# Editing a minibinder against a Sordariales secreted protein

The target is a secreted protein from Sordariales.

Target sequence: MHLPTIVSIFALAATTAADSMASYRECAAWNVACKSHRAVWFGPDGGHLVSADTGCREGAPGIREMCVDWSMWPPRGHFYYHGQGKRCFVHKHRLELGYNWSETSGDTQLDNWDEVNCTW

Starting minibinder: QKKRKFVLPIDPNDREDIGLAIAFVTHLLGATEVDKEIVKNIKRILKKGEDHTFIKKDEKGNEKTLYVSINENGEIVVDMIEQ

Predicted structure:
């Protein structure tokens, strides 16, 4: 068991507010007849269900607007917490999810997204 | 050492929510591939309410531990510890 004091000191030094997202979408075949992108946004208060379709919405609690753009390469987005300036995130990679997990014969897409410094 | 807690309300009978749970845990672990063990144990947690611990070490020896359970409201709870 660690003493909280040591962890608290280190946690304060590492209190960067970097957010991330994990998105999920099923398709009937390789990129064909795909359903919507659903996602979990990982913010300072935990994970929150959001849409990750191209477009904008009031993502997770405290977020004024979160926008995703799958048409860019790499796919990317930006977001605003209330009272903050623009922050950005970008698609990092797609993971193979495996055919049998869902008892479906379709393509399953699991995508990781990380916050980055804005360049757009 | 860093500790974070996540609560995710999902329907254990909704196939898309099961996929989101797998995505959630895979992302938190920082895994580069979906592990069959993750899929198997997420399904067990959702169907049987059993707790499970996922552990992943990187090449530098840094360790990430996820204690995954379901609370009394049927929500997935993940307690994450990073070394």

All the structures and binding outcomes here are computed predictions, and none has been measured.

## Round 1: F6Y

What does F6Y do on the binder's first strand, where Phe6 rests against target Phe42 and Gly46? It is predicted to boost binding. Tyr6 keeps the same partners, so the local contacts don't explain the gain. This design becomes the reference, the running best on which new edits are made and judged.

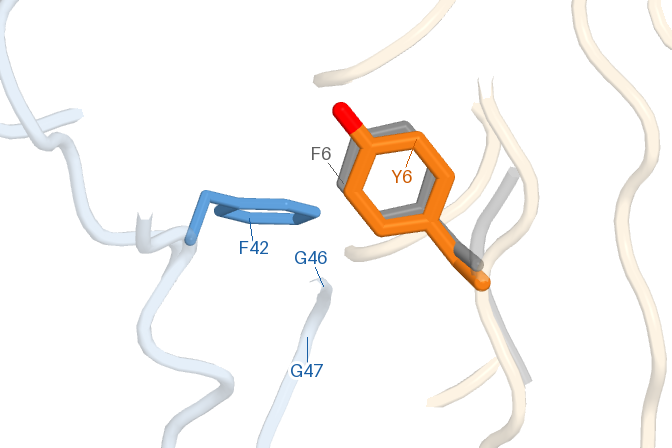
F6Y beside target Phe42, Gly46 and Gly47, with the old side chain gray, the new one orange and target residues blue. In every panel, a dashed line is a polar contact in that particular model; the text follows the consensus of the predictions, so the two can differ.

## Round 2: D17N/K43N

Binder Asp17 forms a salt bridge with target Arg38, and binder Lys43 hydrogen-bonds to the backbone of target Trp101. What if both become asparagine? Predicted binding falls sharply. Asn17 retains a hydrogen bond to Arg38, while Asn43 has no lasting contact. Losing the charge pair is a plausible cause, though either edit could contribute.

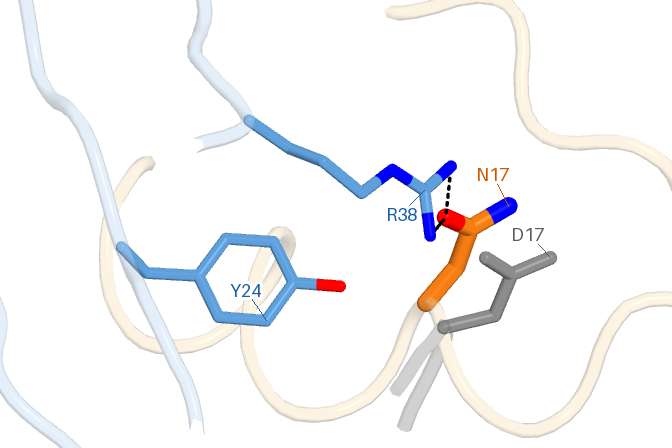
D17N with target Tyr24 and Arg38.

## Round 3: F24A

On the binder's first helix, Phe24 lies against target Val40 and Phe42. How does alanine fare there? By the model, the design is more likely to bind, and it becomes the reference. Ala24 still reaches Phe42, and binder His27 now nestles against target Ser20 and Met21. Removing the ring may let the helix settle more snugly.

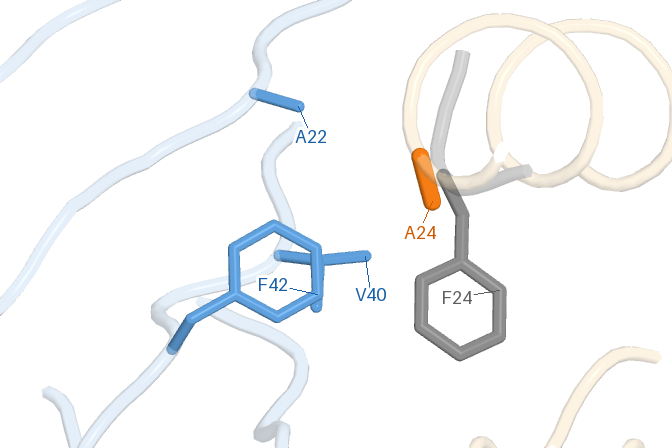
F24A with target Ala22, Val40 and Phe42.

## Round 4: L20D/K36L

Binder Leu20 touches target Tyr24, Arg38, Ala39 and Val40, while binder Lys36 leans on target Tyr99. What comes of L20D/K36L? The pair is predicted to diminish binding. Asp20 gains a salt bridge to Arg38 and hydrogen bonds to Tyr24 but leaves Ala39 and Val40, and Leu36 loses Tyr99. The polar links may not repay the lost packing and the cost of burying a charge, but neither edit is tested alone.

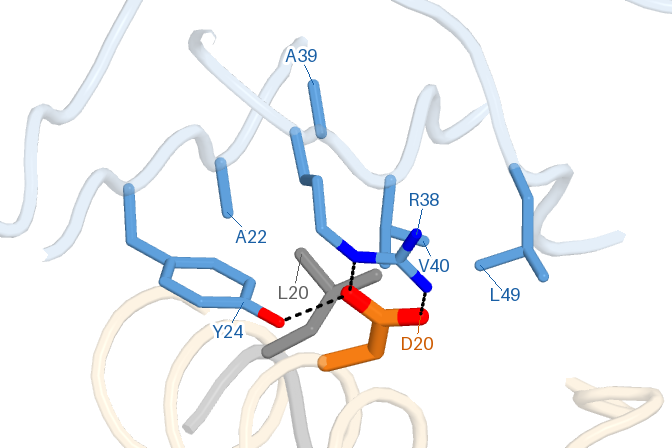
L20D among target Tyr24, Arg38, Ala39, Val40 and Leu49.

## Round 5: V7I

Does V7I matter, given that binder Val7 only grazes target Gly47? Predicted binding is about the same, and the reference stays. Ile7 is just as peripheral, so its extra carbon probably finds little to grip.

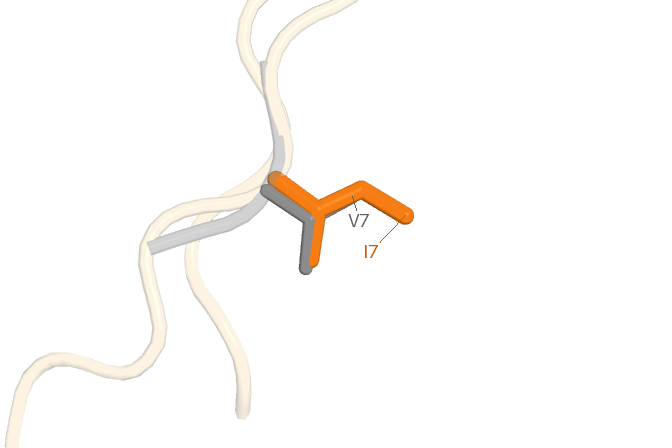
V7I, with no target residue close enough to be drawn.

## Round 6: A23L

Binder Ala23, on the first helix, sits against target Leu110. What happens when it grows into leucine? The design is far less likely to bind, by the model. Leu23 adds contacts with target Ala22, Ser23 and Tyr24, but binder His27 loses target Met21 and binder Thr32 stops packing against target His93. The larger side chain may wedge the helix out of place.

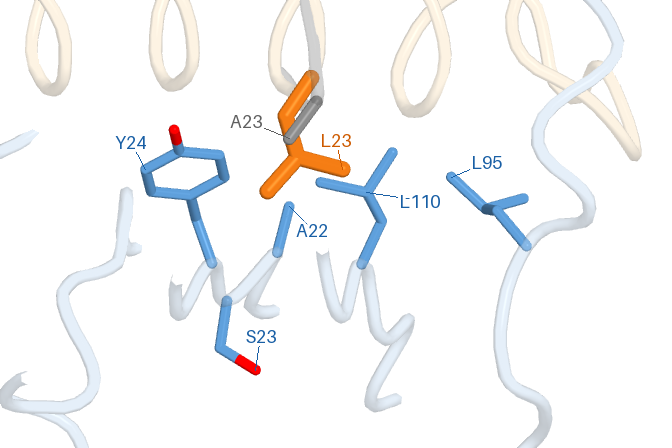
A23L among target Ala22, Ser23, Tyr24, Leu95 and Leu110.

## Round 7: T26S

What about T26S, which takes a methyl group from binder Thr26 where it meets target Leu95? The edit is predicted to be helpful and joins the reference. Ser26 only brushes Leu95, while binder Val34 gains contact with target Trp101. Less bulk here may let the neighboring binder loop fit better.

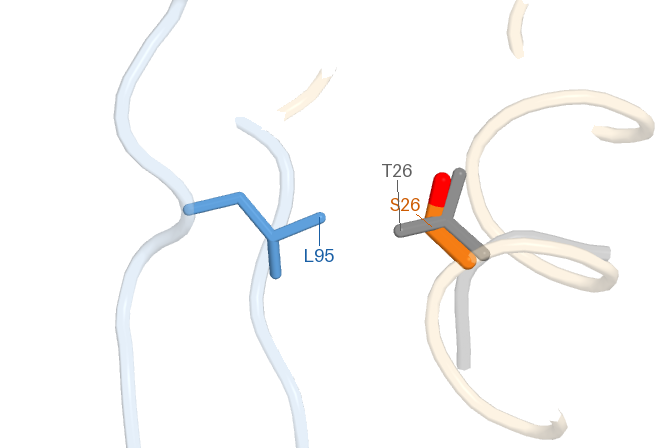
T26S beside target Leu95.

## Round 8: R15D

In the reference, binder Arg15 makes only glancing contact with target Glu103. What does reversing its charge with R15D do? The swap is predicted to be harmless, with no gain, and is not kept. Asp15 scarcely reaches target Glu26, suggesting that neither charge is much engaged here.

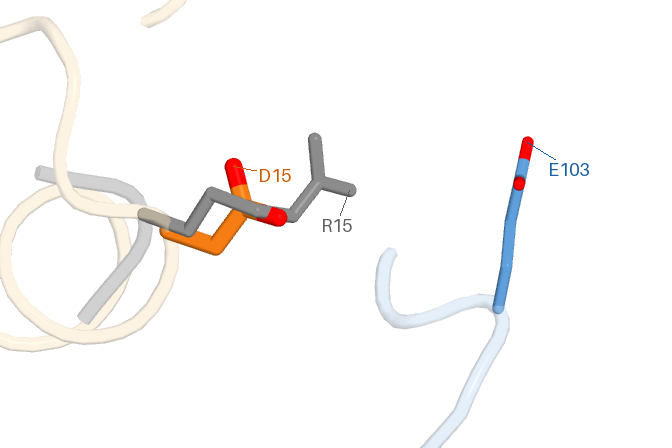
R15D near target Glu103.

## Round 9: R15N

And if the same binder Arg15, at the fringe of target Glu103, becomes an uncharged asparagine? By the model, the design is about as likely to bind, so the reference keeps arginine. Asn15 finds no consistent partner, and there was apparently little to lose.

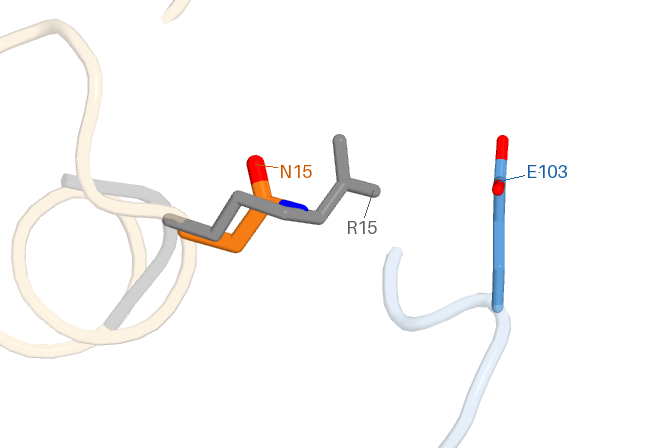
R15N near target Glu103.

## Round 10: G19A

Gly19, on the binder's first helix, lies just within reach of target Tyr24 and Trp101. How does adding a methyl group play out? G19A is predicted to be harmful. Ala19 presses on both rings, but binder Val34 loses target Trp101 and its backbone hydrogen bond to target Tyr99. Glycine may leave room that the target's loop needs.

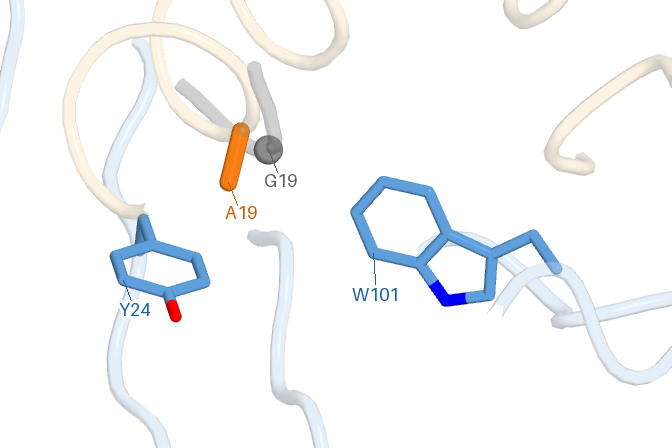
G19A with target Tyr24 and Trp101.

## Round 11: K43A

Lys43, on the binder's second helix, now only skims target Trp101. What does shortening it to alanine change? Predicted binding holds about level, and the edit is not carried forward. Ala43 packs against Trp101, while backbone hydrogen bonds are gained and lost elsewhere, perhaps in an even trade.

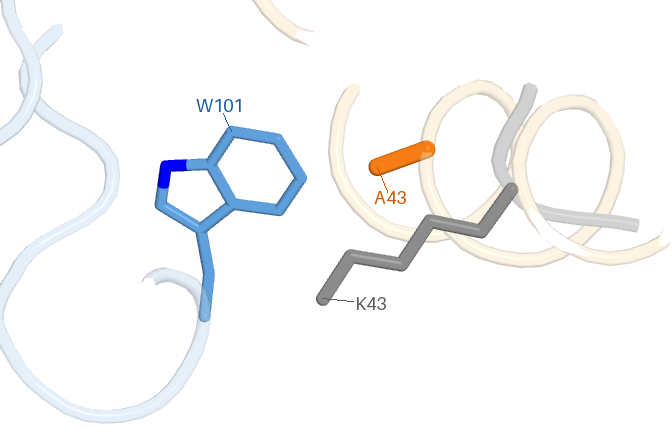
K43A beside target Trp101, with the old binder laid onto the new pose.

## Round 12: A23E

How does glutamate do in place of binder Ala23, against target Leu110? A23E is predicted to diminish binding. Glu23 touches target Ala22 and Leu110 and hydrogen-bonds to the backbone of Asp111, but binder Val34 loses its backbone bonds to target Gly98 and Tyr99. Since both a greasy and a charged replacement fare poorly, size is the likely common problem.

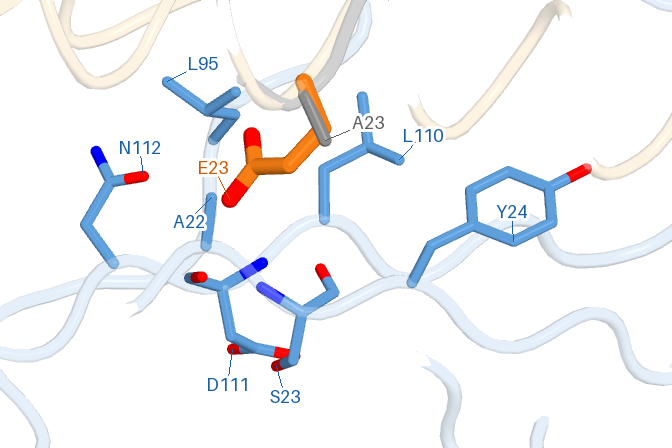
A23E with nearby target residues, including Ala22, Leu110 and Asp111.

## Round 13: R15N/K36P

Binder Arg15 grazes target Glu103, and binder Lys36, early in the second helix, rests on target Tyr99. What does R15N/K36P bring? The pair is predicted to boost binding, and both edits enter the reference. Asn15 now hydrogen-bonds to target Glu26, Ser102 and Thr104, while Pro36 keeps the Tyr99 contact.

R15N alone made no difference, so proline appears to matter, either by itself or in partnership. Its rigid ring often suits the start of a helix and may favor a pose that brings Asn15 within reach.

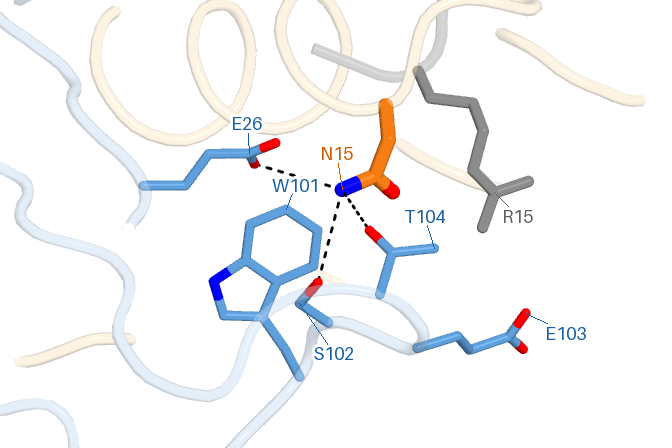
R15N among target Glu26, Trp101, Ser102, Glu103 and Thr104.

## Round 14: K5W/D17W

Binder Lys5 hardly meets target Gly46, whereas binder Asp17 pairs with target Arg38. What if both become tryptophan? The model makes this design less likely to bind. Trp5 stays marginal, and Trp17 lies against target Arg38 and Leu49 without the salt bridge. As in round 2, this hints that the charge matters, although a second edit again clouds the reading.

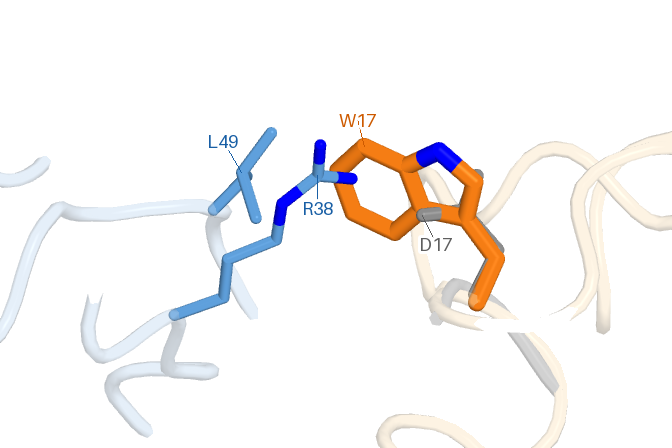
D17W with target Arg38 and Leu49.

## Round 15: N15P/E16S

Binder Asn15 bonds to target Glu26, Ser102 and Thr104, and binder Glu16 lies along target Tyr24, Glu26 and Lys35. What follows from N15P/E16S? Together they are predicted to be harmful. Pro15 has no stable contact, and Ser16 only brushes target Tyr24 and Arg38. Proline cannot replace the amide's hydrogen bonds and serine has little reach, so either could be responsible.

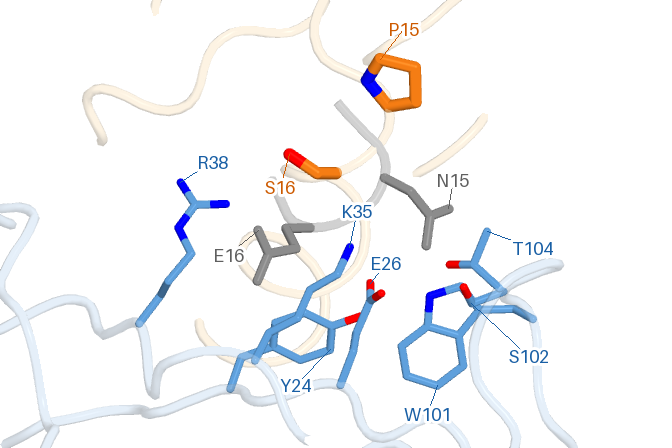
N15P/E16S with target residues including Tyr24, Glu26, Lys35, Ser102 and Thr104.

## Round 16: E16I

Besides touching target Tyr24 and Lys35, binder Glu16 sits near the like charge of target Glu26. How does isoleucine compare? Predicted binding drops. Ile16 meets target Tyr24 and Arg38 but leaves Glu26 and Lys35, and binder Leu8 loses target Val40. A long, polar side chain may suit this charged patch despite the possible repulsion.

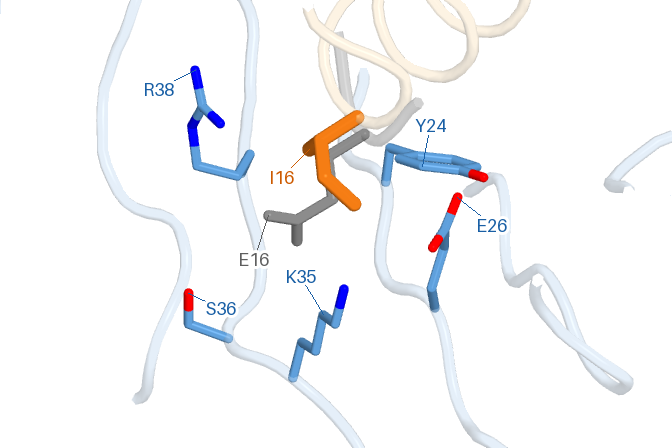
E16I among target Tyr24, Glu26, Lys35, Ser36 and Arg38.

## Round 17: K2R

Binder Lys2 is just in range of target Ala17. What is the effect of K2R, which preserves the charge? It is predicted to diminish binding. Arg2 holds no regular contact, and elsewhere binder Asn15 loses its bond to target Thr104. The local contacts offer no clear explanation.

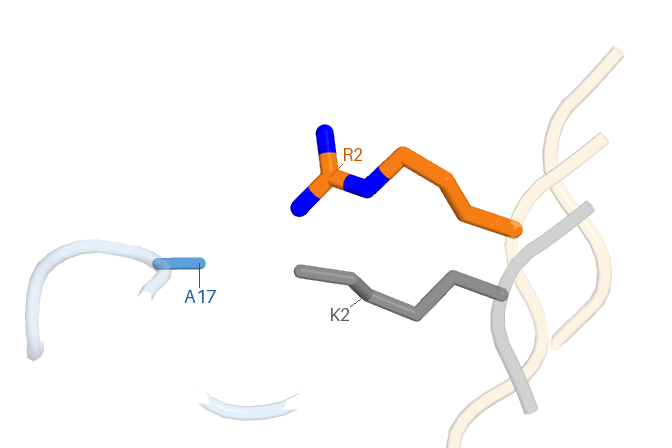
K2R near target Ala17.

## Round 18: I22F/H27W

Binder Ile22 touches target Trp101 and Leu110. Binder His27 hydrogen-bonds to target Ser20 and Asn112 and fits against Met21, Ala22 and Phe42. What does I22F/H27W do? It is predicted to be very harmful. Phe22 adds target Leu97, while Trp27 reaches target Asp114 but gives up Met21 and the Asn112 hydrogen bond. Tryptophan probably cannot bridge the site as histidine's compact ring does, though Phe22 may share the blame.

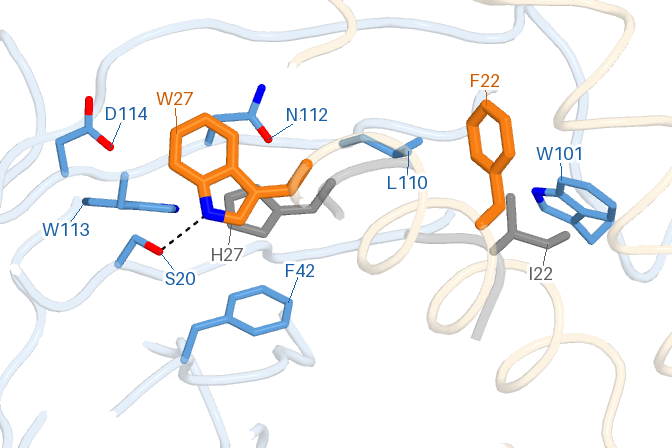
I22F/H27W with target residues including Ser20, Phe42, Trp101, Leu110 and Asn112.

## Round 19: N15Y

What if tyrosine replaces binder Asn15, the partner of target Glu26, Ser102 and Thr104? By the model, the design is less likely to bind, and the reference stands. Tyr15 loses those hydrogen bonds and merely grazes target Trp101. This position seemed indifferent earlier, but with binder Pro36 present, the small amide appears to contribute.

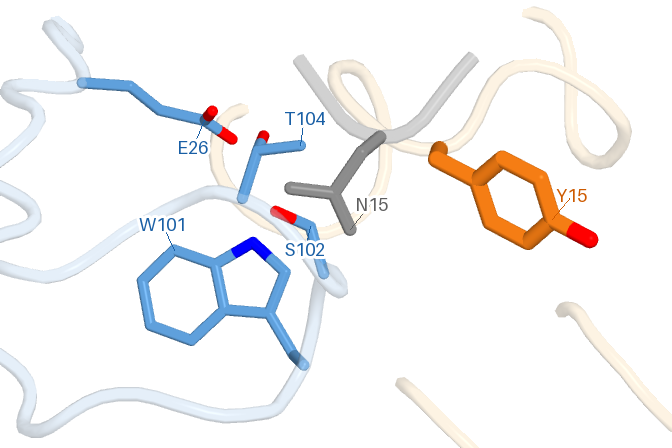
N15Y among target Glu26, Trp101, Ser102 and Thr104.

## The final design: F6Y/R15N/F24A/T26S/K36P

The best design overall comes from round 13. By the model, it is far more likely to bind than the start, and its interface is predicted with confidence.

Final sequence: QKKRKYVLPIDPNDNEDIGLAIAAVSHLLGATEVDPEIVKNIKRILKKGEDHTFIKKDEKGNEKTLYVSINENGEIVVDMIEQ

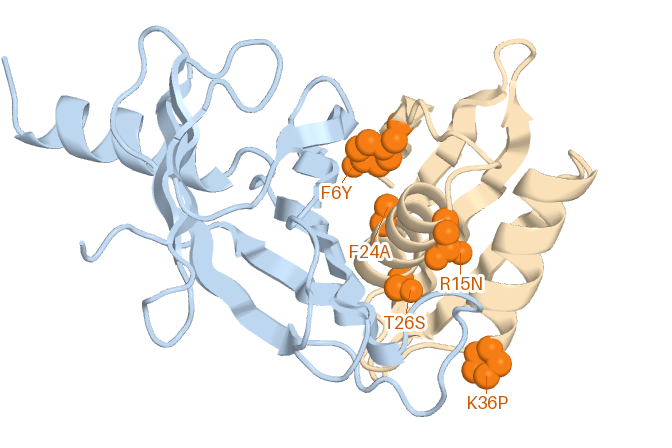
The final complex, with the target pale blue, the binder pale orange and side chains that differ from the start as orange spheres.

## What this target wants from a binder

The predictions favor a closely seated first helix with nonpolar contacts: binder Leu20 on target Ala39 and Val40, Ile22 on target Trp101 and Leu110, and Leu28 on target Phe42. The binder's strand adds Tyr6 against Phe42, and its loop residues Thr32 and Val34 bond to the backbone of target Glu96. On the second helix, binder Pro36 and Val39 meet target Tyr99 and Trp101, respectively.

The favored polar residues on the binder are His27 between target Ser20 and Asn112, Asp17 opposite target Arg38, Glu16 beside target Tyr24 and Lys35, and Asn15 when combined with Pro36. The evidence for binder positions 17, 20, 22, 27 and 36 comes from paired edits and is less certain.

Above all, the predictions favor small side chains on the helix: glycine at binder position 19, alanine at 23 and 24, and serine at 26. They argue against adding bulk there, even when it creates contacts, and against trading well-placed polar groups for greasy or aromatic ones.